# Designing a nanobody against a DUF5666 protein

The target is a DUF5666 domain-containing protein from a Vulcanimicrobiota bacterium.

Target sequence: MKRSFFLLSAMLALAPSALWAHPSHTLSFSGRLVGIHYQQPSIDVRVGAKTLEVRVTPNTSIQRSGVFATLASLRLGDRVEVLAARSGKMLVAQSISAH

Starting nanobody, numbered sequentially like the target: QVQLQESGGGLVQAGGSLTLSCAVSGLTVSTYLMGWFRQAPGKEREFVAAISAGRGSTYYTDSVKGRFTISRDNAKNTVFLQMNSLKPEDTAVYYCAASHINFSGSDQPDELYDYWGQGTQVTVSS

Modelled complex:
Amino acid sequence: MKRSFFLLSAMLALAPSALWAHPSHTLSFSGRLVGIHYQQPSIDVRVGAKTLEVRVTPNTSIQRSGVFATLASLRLGDRVEVLAARSGKMLVAQSISAH
Amino acid sequence: QVQLQESGGGLVQAGGSLTLSCAVSGLTVSTYLMGWFRQAPGKEREFVAAISAGRGSTYYTDSVKGRFTISRDNAKNTVFLQMNSLKPEDTAVYYCAASHINFSGSDQPDELYDYWGQGTQVTVSS
């Protein structure tokens, strides 16, 4: 039990690249940036009649007008294209391209 | 203004085939994720099939793979569900739906979809 727990924890901490595979569900959409939440961090994107909250992580690729950027470079009202993975109720951005 | 109108439902014997159609106005089917869902009495509405915006990649729930085919005719602005080898458990109201969000998975939740038809009954007798 204890040895299995330590081996499992070490394996998960040093997990093979298969654990980095994308979830089975990805979403892509375009919309307007209507919220930026720096403490989450996350963004709110208006898509049609819906507003989607999308979590931002250190692995999220952000570009603005074709240049690599950070969350701080995004501005309310930007048109954004988002690629996200869904895990349960949460959307996690893989990439955000703003203009 | 957006309208989705299903047709082609009916009564069919097990092993038979039906083609459902979804005539769409107010949006262009090739630029939306288009899907089919079904709801049997006393059950939650479940995903059946979808065709993605743009490229037209298709997704199916496991229980219909190899039997059902989703397609679209962009010139007619119409989406189809060809249902073959029908089983009594396929009995349900079938709904056409459209989403602003392009989703690339086979377990598509119905809350992703923005526009819905009124449904067409499919009844498969043994």

Every structure and binding outcome here is computed, and nothing has been measured.

## I101L and S104D

The starting design is the first parent. In its CDR3 loop, I101 rests against the target's L27, F29 and L52, while S104 hydrogen-bonds to the target's T26. Would the binder bind better or worse after I101L and S104D?

Prediction: Neither, it should be similar.

L101 meets the same hydrophobic residues, and D104 keeps the bonds to T26 while packing against it. The binder's L112 also reaches the target's L27. The swaps seem mostly to reproduce existing contacts, and the parent stays.

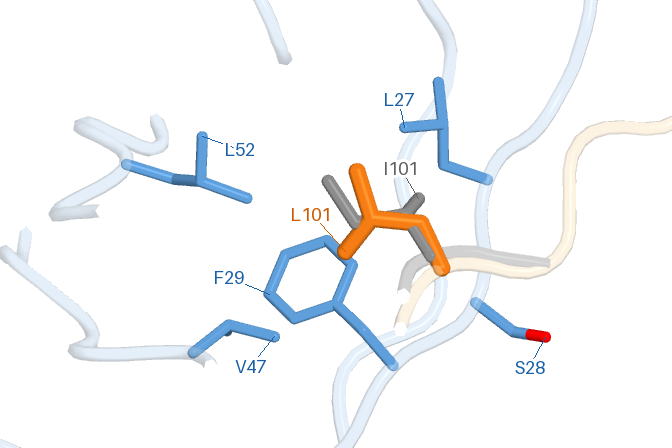
I101L beside the target's L27, F29 and L52, with the old side chain gray, the new one orange and target residues blue. These views use one predicted model apiece and draw its polar contacts as dashes; some don't hold up in repeat predictions, and the text doesn't count them.

## I101W and Y113W

Tryptophan replaces both I101, on the target's hydrophobic patch, and Y113, which grazes the target's K50. Is this variant an improvement over the parent?

Prediction: No, it's a step backward.

No reliable binding pose emerges. Tryptophan may be too bulky for the space isoleucine fills, though either swap could be responsible.

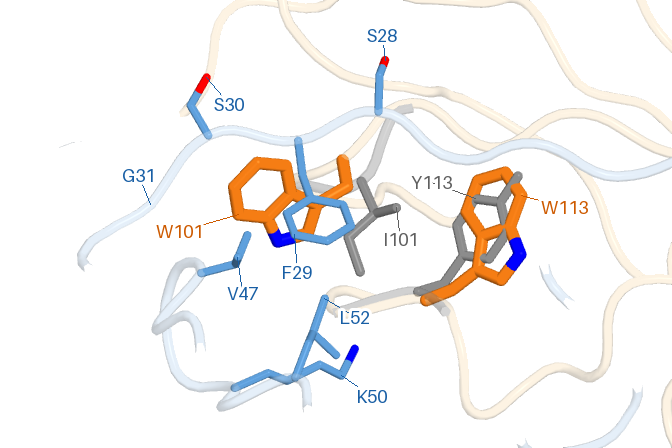
I101W and Y113W, overlaid on the parent's pose, with the target's F29, K50 and L52.

## S106R, D107G and Y113F

The binder's S106 has no steady target contact, while D107 brushes the target's H25 and Y113 its K50. Any binding penalty from S106R, D107G and Y113F?

Prediction: Yes, a penalty.

The pose becomes uncertain, which such faint contacts do not explain. Adding arginine and removing aspartate makes the loop more positive, perhaps a poor match for the target's K50 and R86.

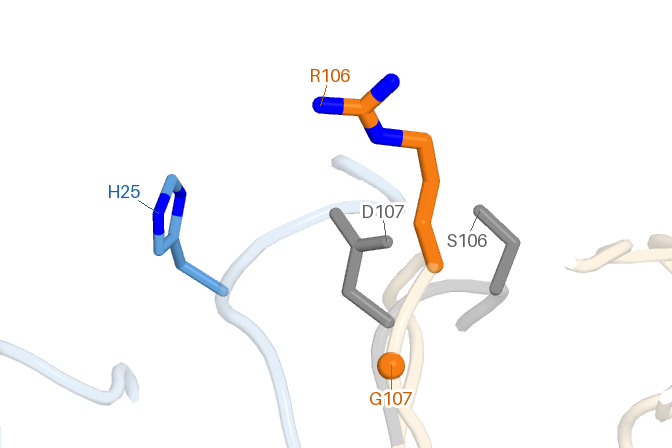
S106R and D107G with the target's H25.

## N102K, S104L and D107T

The binder's N102 pairs backbone to backbone with the target's S28, S104 bonds to T26, and D107 skims H25. How would binding shift with N102K, S104L and D107T?

Prediction: It would likely weaken.

The variant has no dependable pose. Backbone pairing can survive a new side chain, so the cost may lie in losing the polar group at 104 or the aspartate's charge.

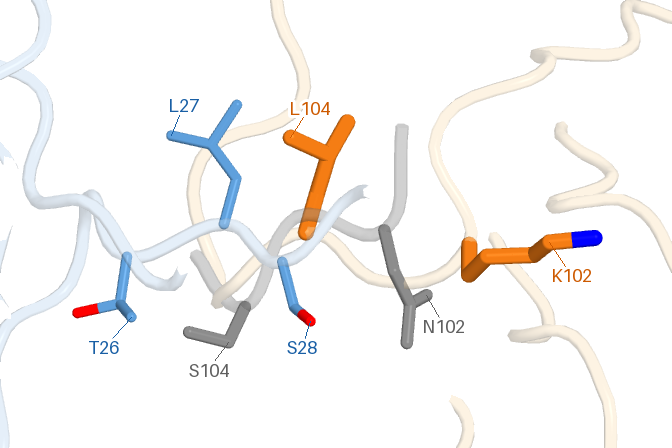
S104L and N102K with the target's T26, L27 and S28.

## G105F and D107I

The binder's G105 and D107 both sit lightly against the target's H25. G105F and D107I put large hydrophobic residues in their place. Would this variant bind more tightly or more loosely?

Prediction: More loosely, apparently.

The binder no longer docks convincingly. Neither new side chain can hydrogen-bond to histidine, so this stretch may prefer polar groups.

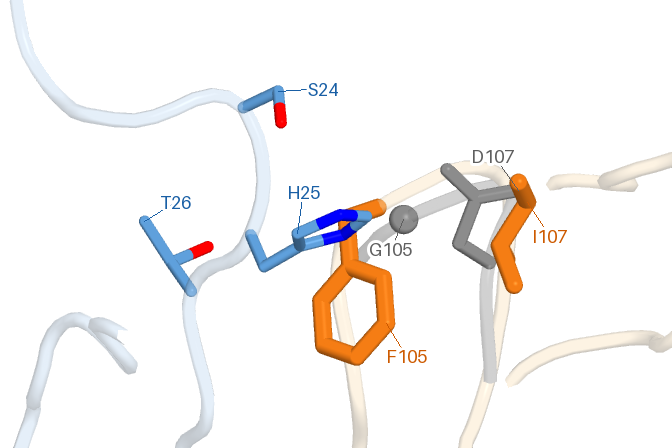
G105F and D107I, placed on the parent's pose, near the target's H25 and T26.

## F103G and L112V

The binder's F103 lies against the target's H25 and L27, and L112 makes a backbone hydrogen bond to its K50. Does F103G with L112V improve on the parent?

Prediction: No, it's a step backward.

No clear pose forms. Glycine removes the aromatic ring and loosens the backbone, a plausible cause, although the valine may contribute.

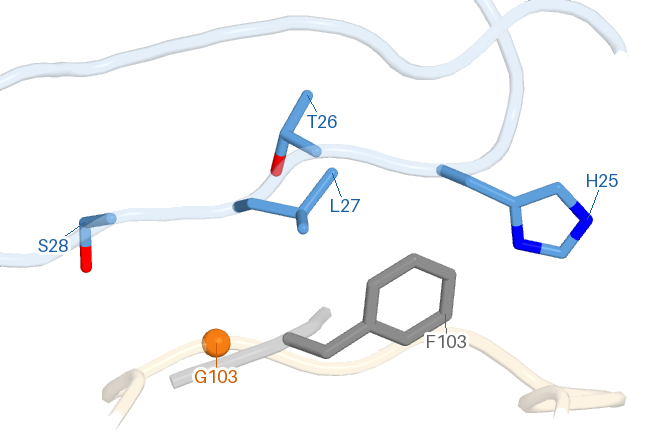
F103G, overlaid on the parent's pose, with the target's H25 and L27.

## N102Y, G105S and P109F

The binder's N102 pairs with the backbone of the target's S28, while G105 and P109 just reach H25 and R86, respectively. Is there a binding penalty for N102Y, G105S and P109F?

Prediction: Yes, there is.

The binder's placement is unresolved. Losing proline could relax the loop's shape, but the contacts single out no swap.

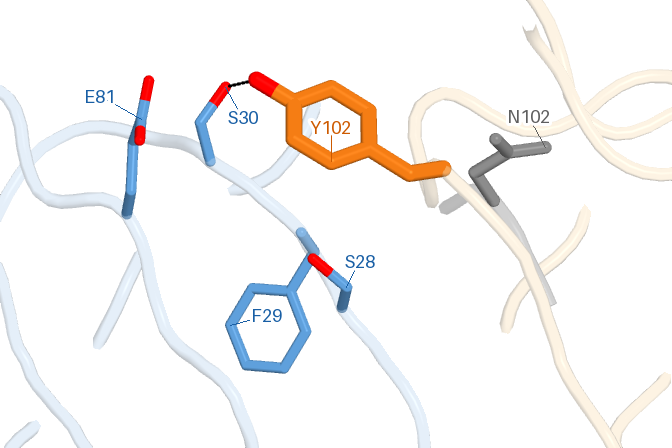
N102Y with the target's S28, F29 and S30.

## D107I and D114G

The binder's D107 grazes the target's H25, and D114 forms a salt bridge with its K50. How would binding respond to D107I and D114G?

Prediction: It would probably weaken.

There is no trustworthy pose. Both swaps remove negative charge facing a site with basic residues, and glycine cannot maintain the salt bridge.

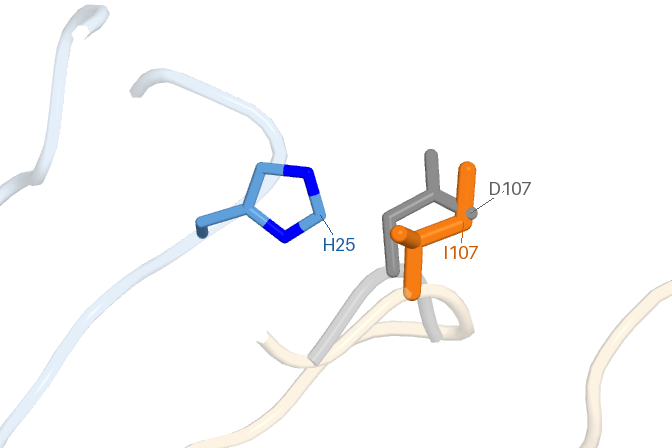
D107I, placed on the parent's pose, with the target's H25.

## S104A, S106P and D114G

The binder's S104 bonds to the target's T26, S106 has no lasting partner, and D114 pairs with K50. Would the binder bind better or worse after S104A, S106P and D114G?

Prediction: Worse, it seems.

The variant finds no settled pose. It gives up a hydroxyl and the salt bridge, while proline restricts the backbone. Any of these could matter.

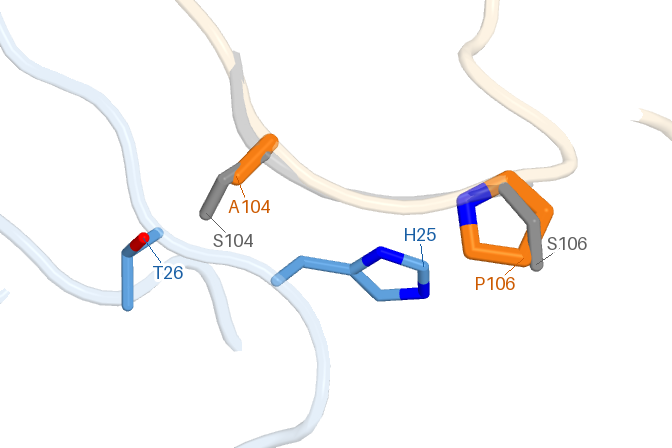
S104A and S106P, overlaid on the parent's pose, near the target's H25 and T26.

## S104Q, G105E and L112A

In the parent, S104 bonds to the target's T26, G105 brushes H25, and L112 bonds through its backbone to K50. Is the S104Q, G105E and L112A variant an improvement?

Prediction: No, it's on par.

The pose shifts. Q104 still bonds to T26, and E105 gains a hydrogen bond to the target's H25 and a salt bridge with R86. However, A112 only grazes K50, and the binder's F103 leaves H25. Gains and losses appear to cancel, so the parent stays.

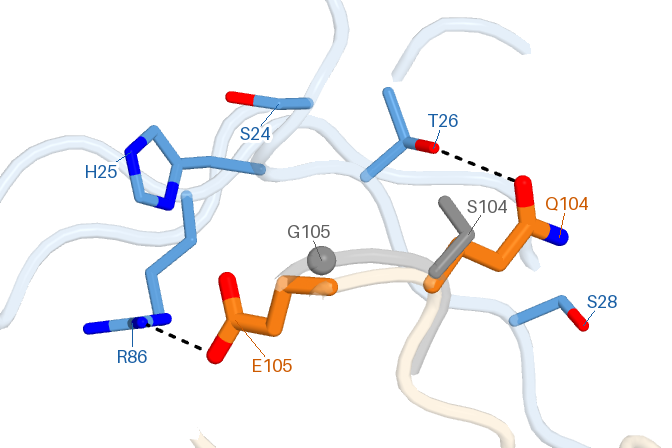
S104Q and G105E with the target's H25, T26 and R86.

## I101L, G105Q and D114Q

The binder's I101 sits on the target's hydrophobic patch, G105 skims H25, and D114 pairs with K50. Any binding cost from I101L, G105Q and D114Q?

Prediction: Yes, a cost.

The pose is uncertain. Leucine was tolerated at 101 earlier, so suspicion falls on the glutamines, which remove the charge at 114 and supply none at 105.

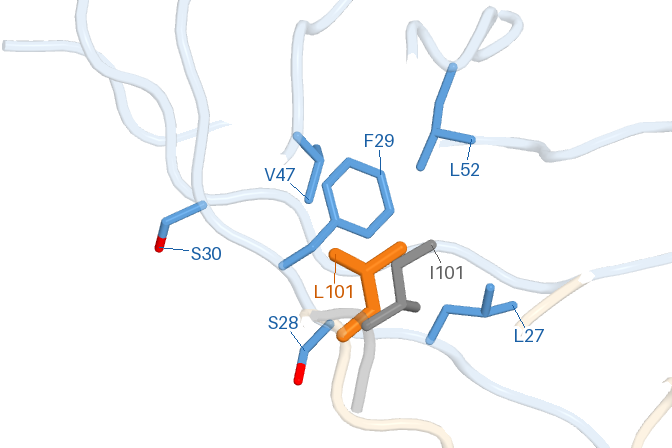
I101L, placed on the parent's pose, with the target's L27, F29 and L52.

## I101F and L112N

The binder's I101 contacts the target's L27, F29 and L52, and L112's backbone bonds to K50. How would binding shift if the binder took on I101F and L112N?

Prediction: It would likely weaken.

No convincing complex forms. Position 112 accepted alanine in another combination, so the rigid ring at 101 is the likelier, though unproven, problem.

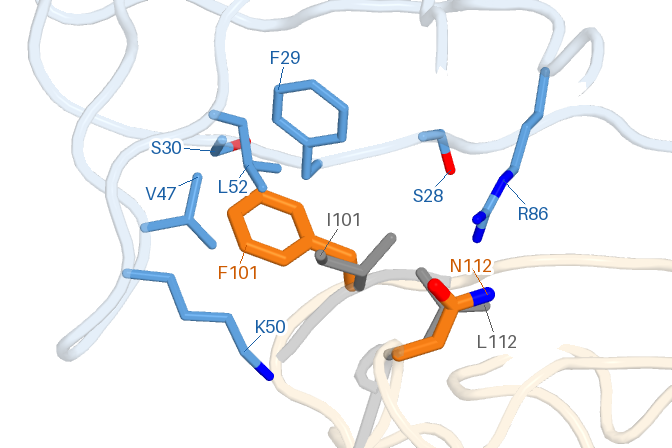
I101F and L112N, overlaid on the parent's pose, with the target's F29, K50 and L52.

## I101Y and S106A

Tyrosine replaces I101 on the same target patch, and alanine replaces S106, which has no steady contact. Would the binder bind better or worse?

Prediction: Worse, apparently.

Again the pose is unreliable. Tryptophan, phenylalanine and tyrosine at 101 have all accompanied losses, suggesting that this spot suits an aliphatic side chain.

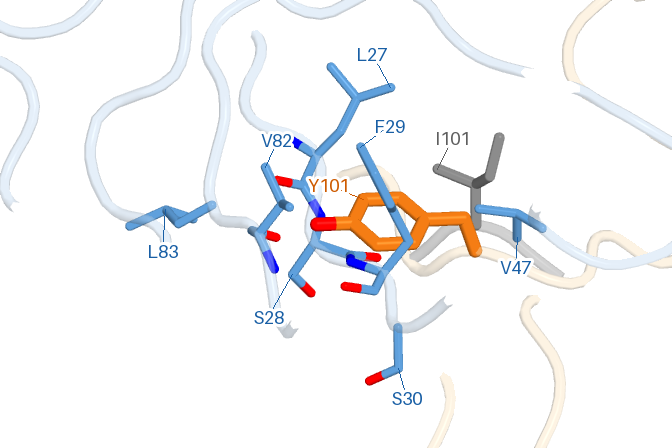
I101Y, placed on the parent's pose, near the target's L27 and F29.

## N102R and G105D

The binder's N102 pairs with the backbone of the target's S28, and G105 lightly touches H25. Is the N102R and G105D variant an improvement over the parent?

Prediction: Yes, an improvement.

The pose shifts. R102 keeps the S28 pairing and hydrogen-bonds to the target's S30, while D105 takes over the backbone pairing with T26 from S104. The binder's F103 also pairs with S28, S106 rests on H25, and D107 makes a backbone hydrogen bond to R86. In exchange, I101 leaves the target's L52 and F103 leaves H25.

Fuller hydrogen bonding along the target's strand may explain the gain, though neither swap is isolated. Both carry forward in the new parent.

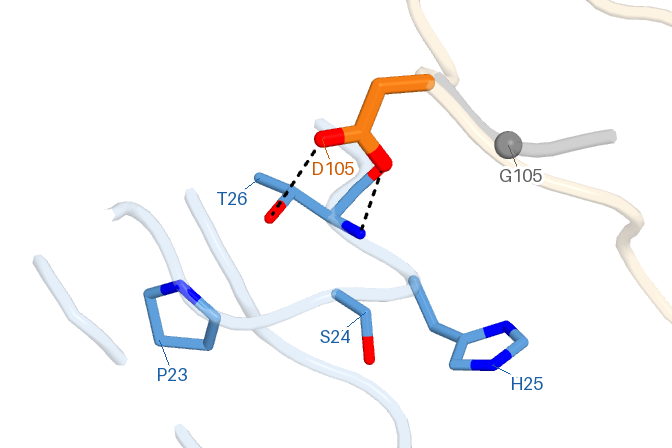
G105D with the target's S24, H25 and T26.

## H100R, S106P and Y113I

In this parent, H100 lies against the target's V47 and G48, S106 rests on H25, and Y113 grazes K50. Any binding penalty from H100R, S106P and Y113I?

Prediction: Yes, a large one.

No reliable pose remains. Arginine may fit poorly where the compact histidine ring sat, and proline could distort the loop beside D105.

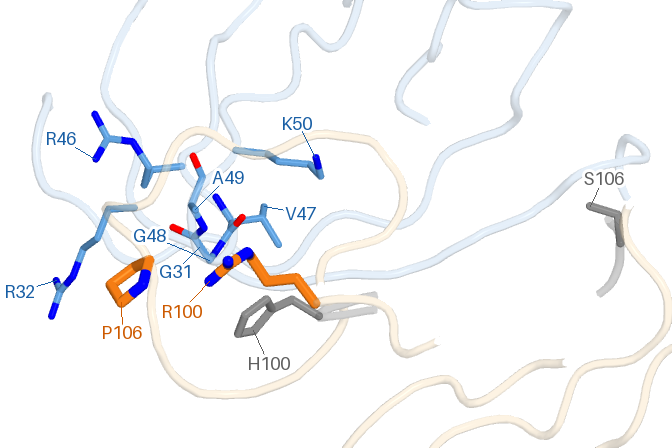
S106P and H100R, overlaid on the parent's pose, with target residues including V47, G48 and K50.

## H100T, F103S and L112W

The binder's H100 contacts the target's V47 and G48, F103 pairs with the S28 backbone, and L112 brushes L27, K50, L52 and R86. How would binding shift with H100T, F103S and L112W?

Prediction: It would likely weaken sharply.

The docking is unresolved. Losing the rings at 100 and 103 may cost packing, while tryptophan could crowd the space at 112.

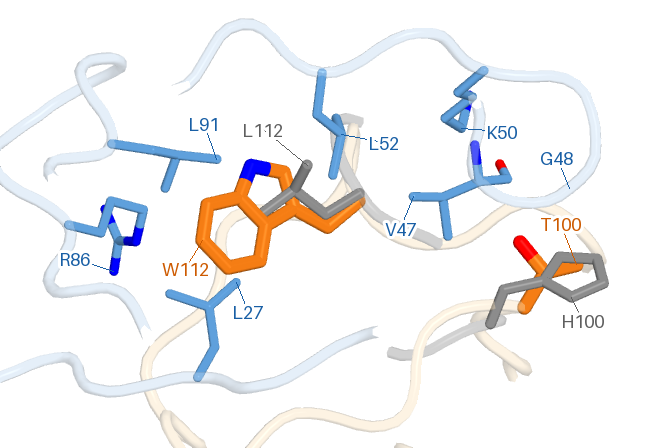
L112W and H100T, placed on the parent's pose, with the target's L27, V47, G48 and K50.

## H100R, S104N and Q108V

The binder's H100 sits on the target's V47 and G48, and S104 now only skims T26 and L27. Q108 lies against L27 and R86, hydrogen-bonding to the latter. Would the binder bind better or worse after H100R, S104N and Q108V?

Prediction: Much worse, apparently.

The variant has no dependable pose. Valine cannot make glutamine's side-chain hydrogen bonds, and every variant replacing H100 has fared badly, though always alongside other swaps.

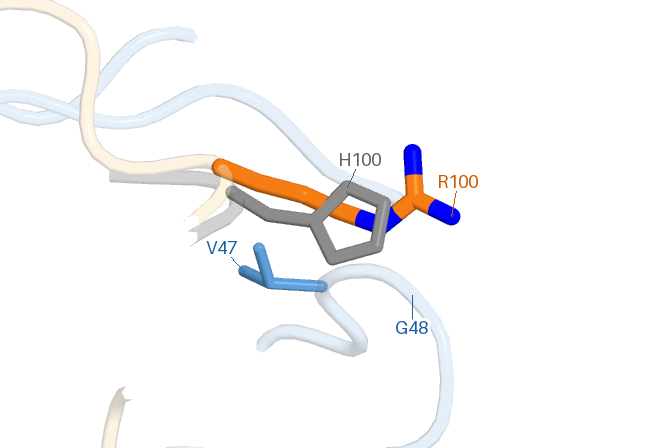
H100R with the target's V47 and G48.

## L33N, R102Q and S104Y

The binder's L33, in CDR1, has no steady target contact. R102 bonds to the target's S28 and S30, and S104 brushes T26 and L27. Does the L33N, R102Q and S104Y variant improve on the parent?

Prediction: Yes, by a wide margin.

Y104 lies across the target's T26, L27 and S28 and hydrogen-bonds to S28. Q102 keeps the backbone pairing but drops S30, and N33 stays off the interface. The binder's F103 trades its S28 bond for packing on L27, while D105 gives up backbone bonding to T26 and engages H25.

Tyrosine's broad, hydrogen-bonding contact is the most visible explanation, but the swaps share the credit, and all are kept.

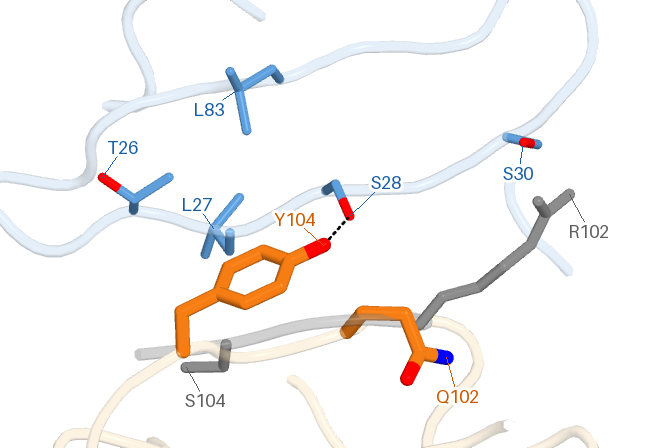
S104Y and R102Q with the target's T26, L27, S28 and S30.

## What this target wants

That last variant is the best overall. It carries L33N, N102Q, S104Y and G105D, has a confidently modelled interface, and is predicted to bind far better than the start.

Final sequence: QVQLQESGGGLVQAGGSLTLSCAVSGLTVSTYNMGWFRQAPGKEREFVAAISAGRGSTYYTDSVKGRFTISRDNAKNTVFLQMNSLKPEDTAVYYCAASHIQFYDSDQPDELYDYWGQGTQVTVSS

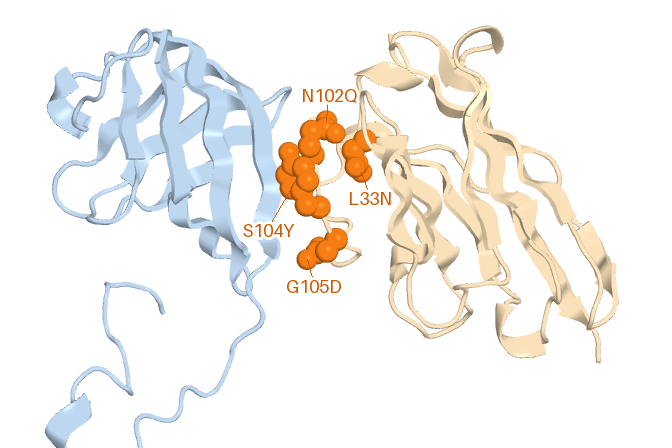
The final complex, with the target pale blue, the binder pale orange and the changed side chains as orange spheres.

The predictions favor a CDR3 that runs along the target's strand from H25 to F29. On the binder, they favor histidine at 100 against the target's V47, an aliphatic residue at 101 against L27 and F29, and phenylalanine at 103 on L27. Position 102 supplies backbone pairing with S28 and accepts glutamine, arginine or asparagine, while tyrosine at 104 adds packing and a hydrogen bond.

Further along, they favor acidic side chains. The binder's D105 and D107 hydrogen-bond to the target's H25, D107 forms a salt bridge with R86, and P109 rests against that arginine.

Since the swaps always come in groups, the cautions are inferences. The predictions argue against aromatic rings at 101, small residues at 103, proline at 106, replacing H100, and removing the charge at 107 or 114, even though D114's salt bridge is not among the final design's main contacts.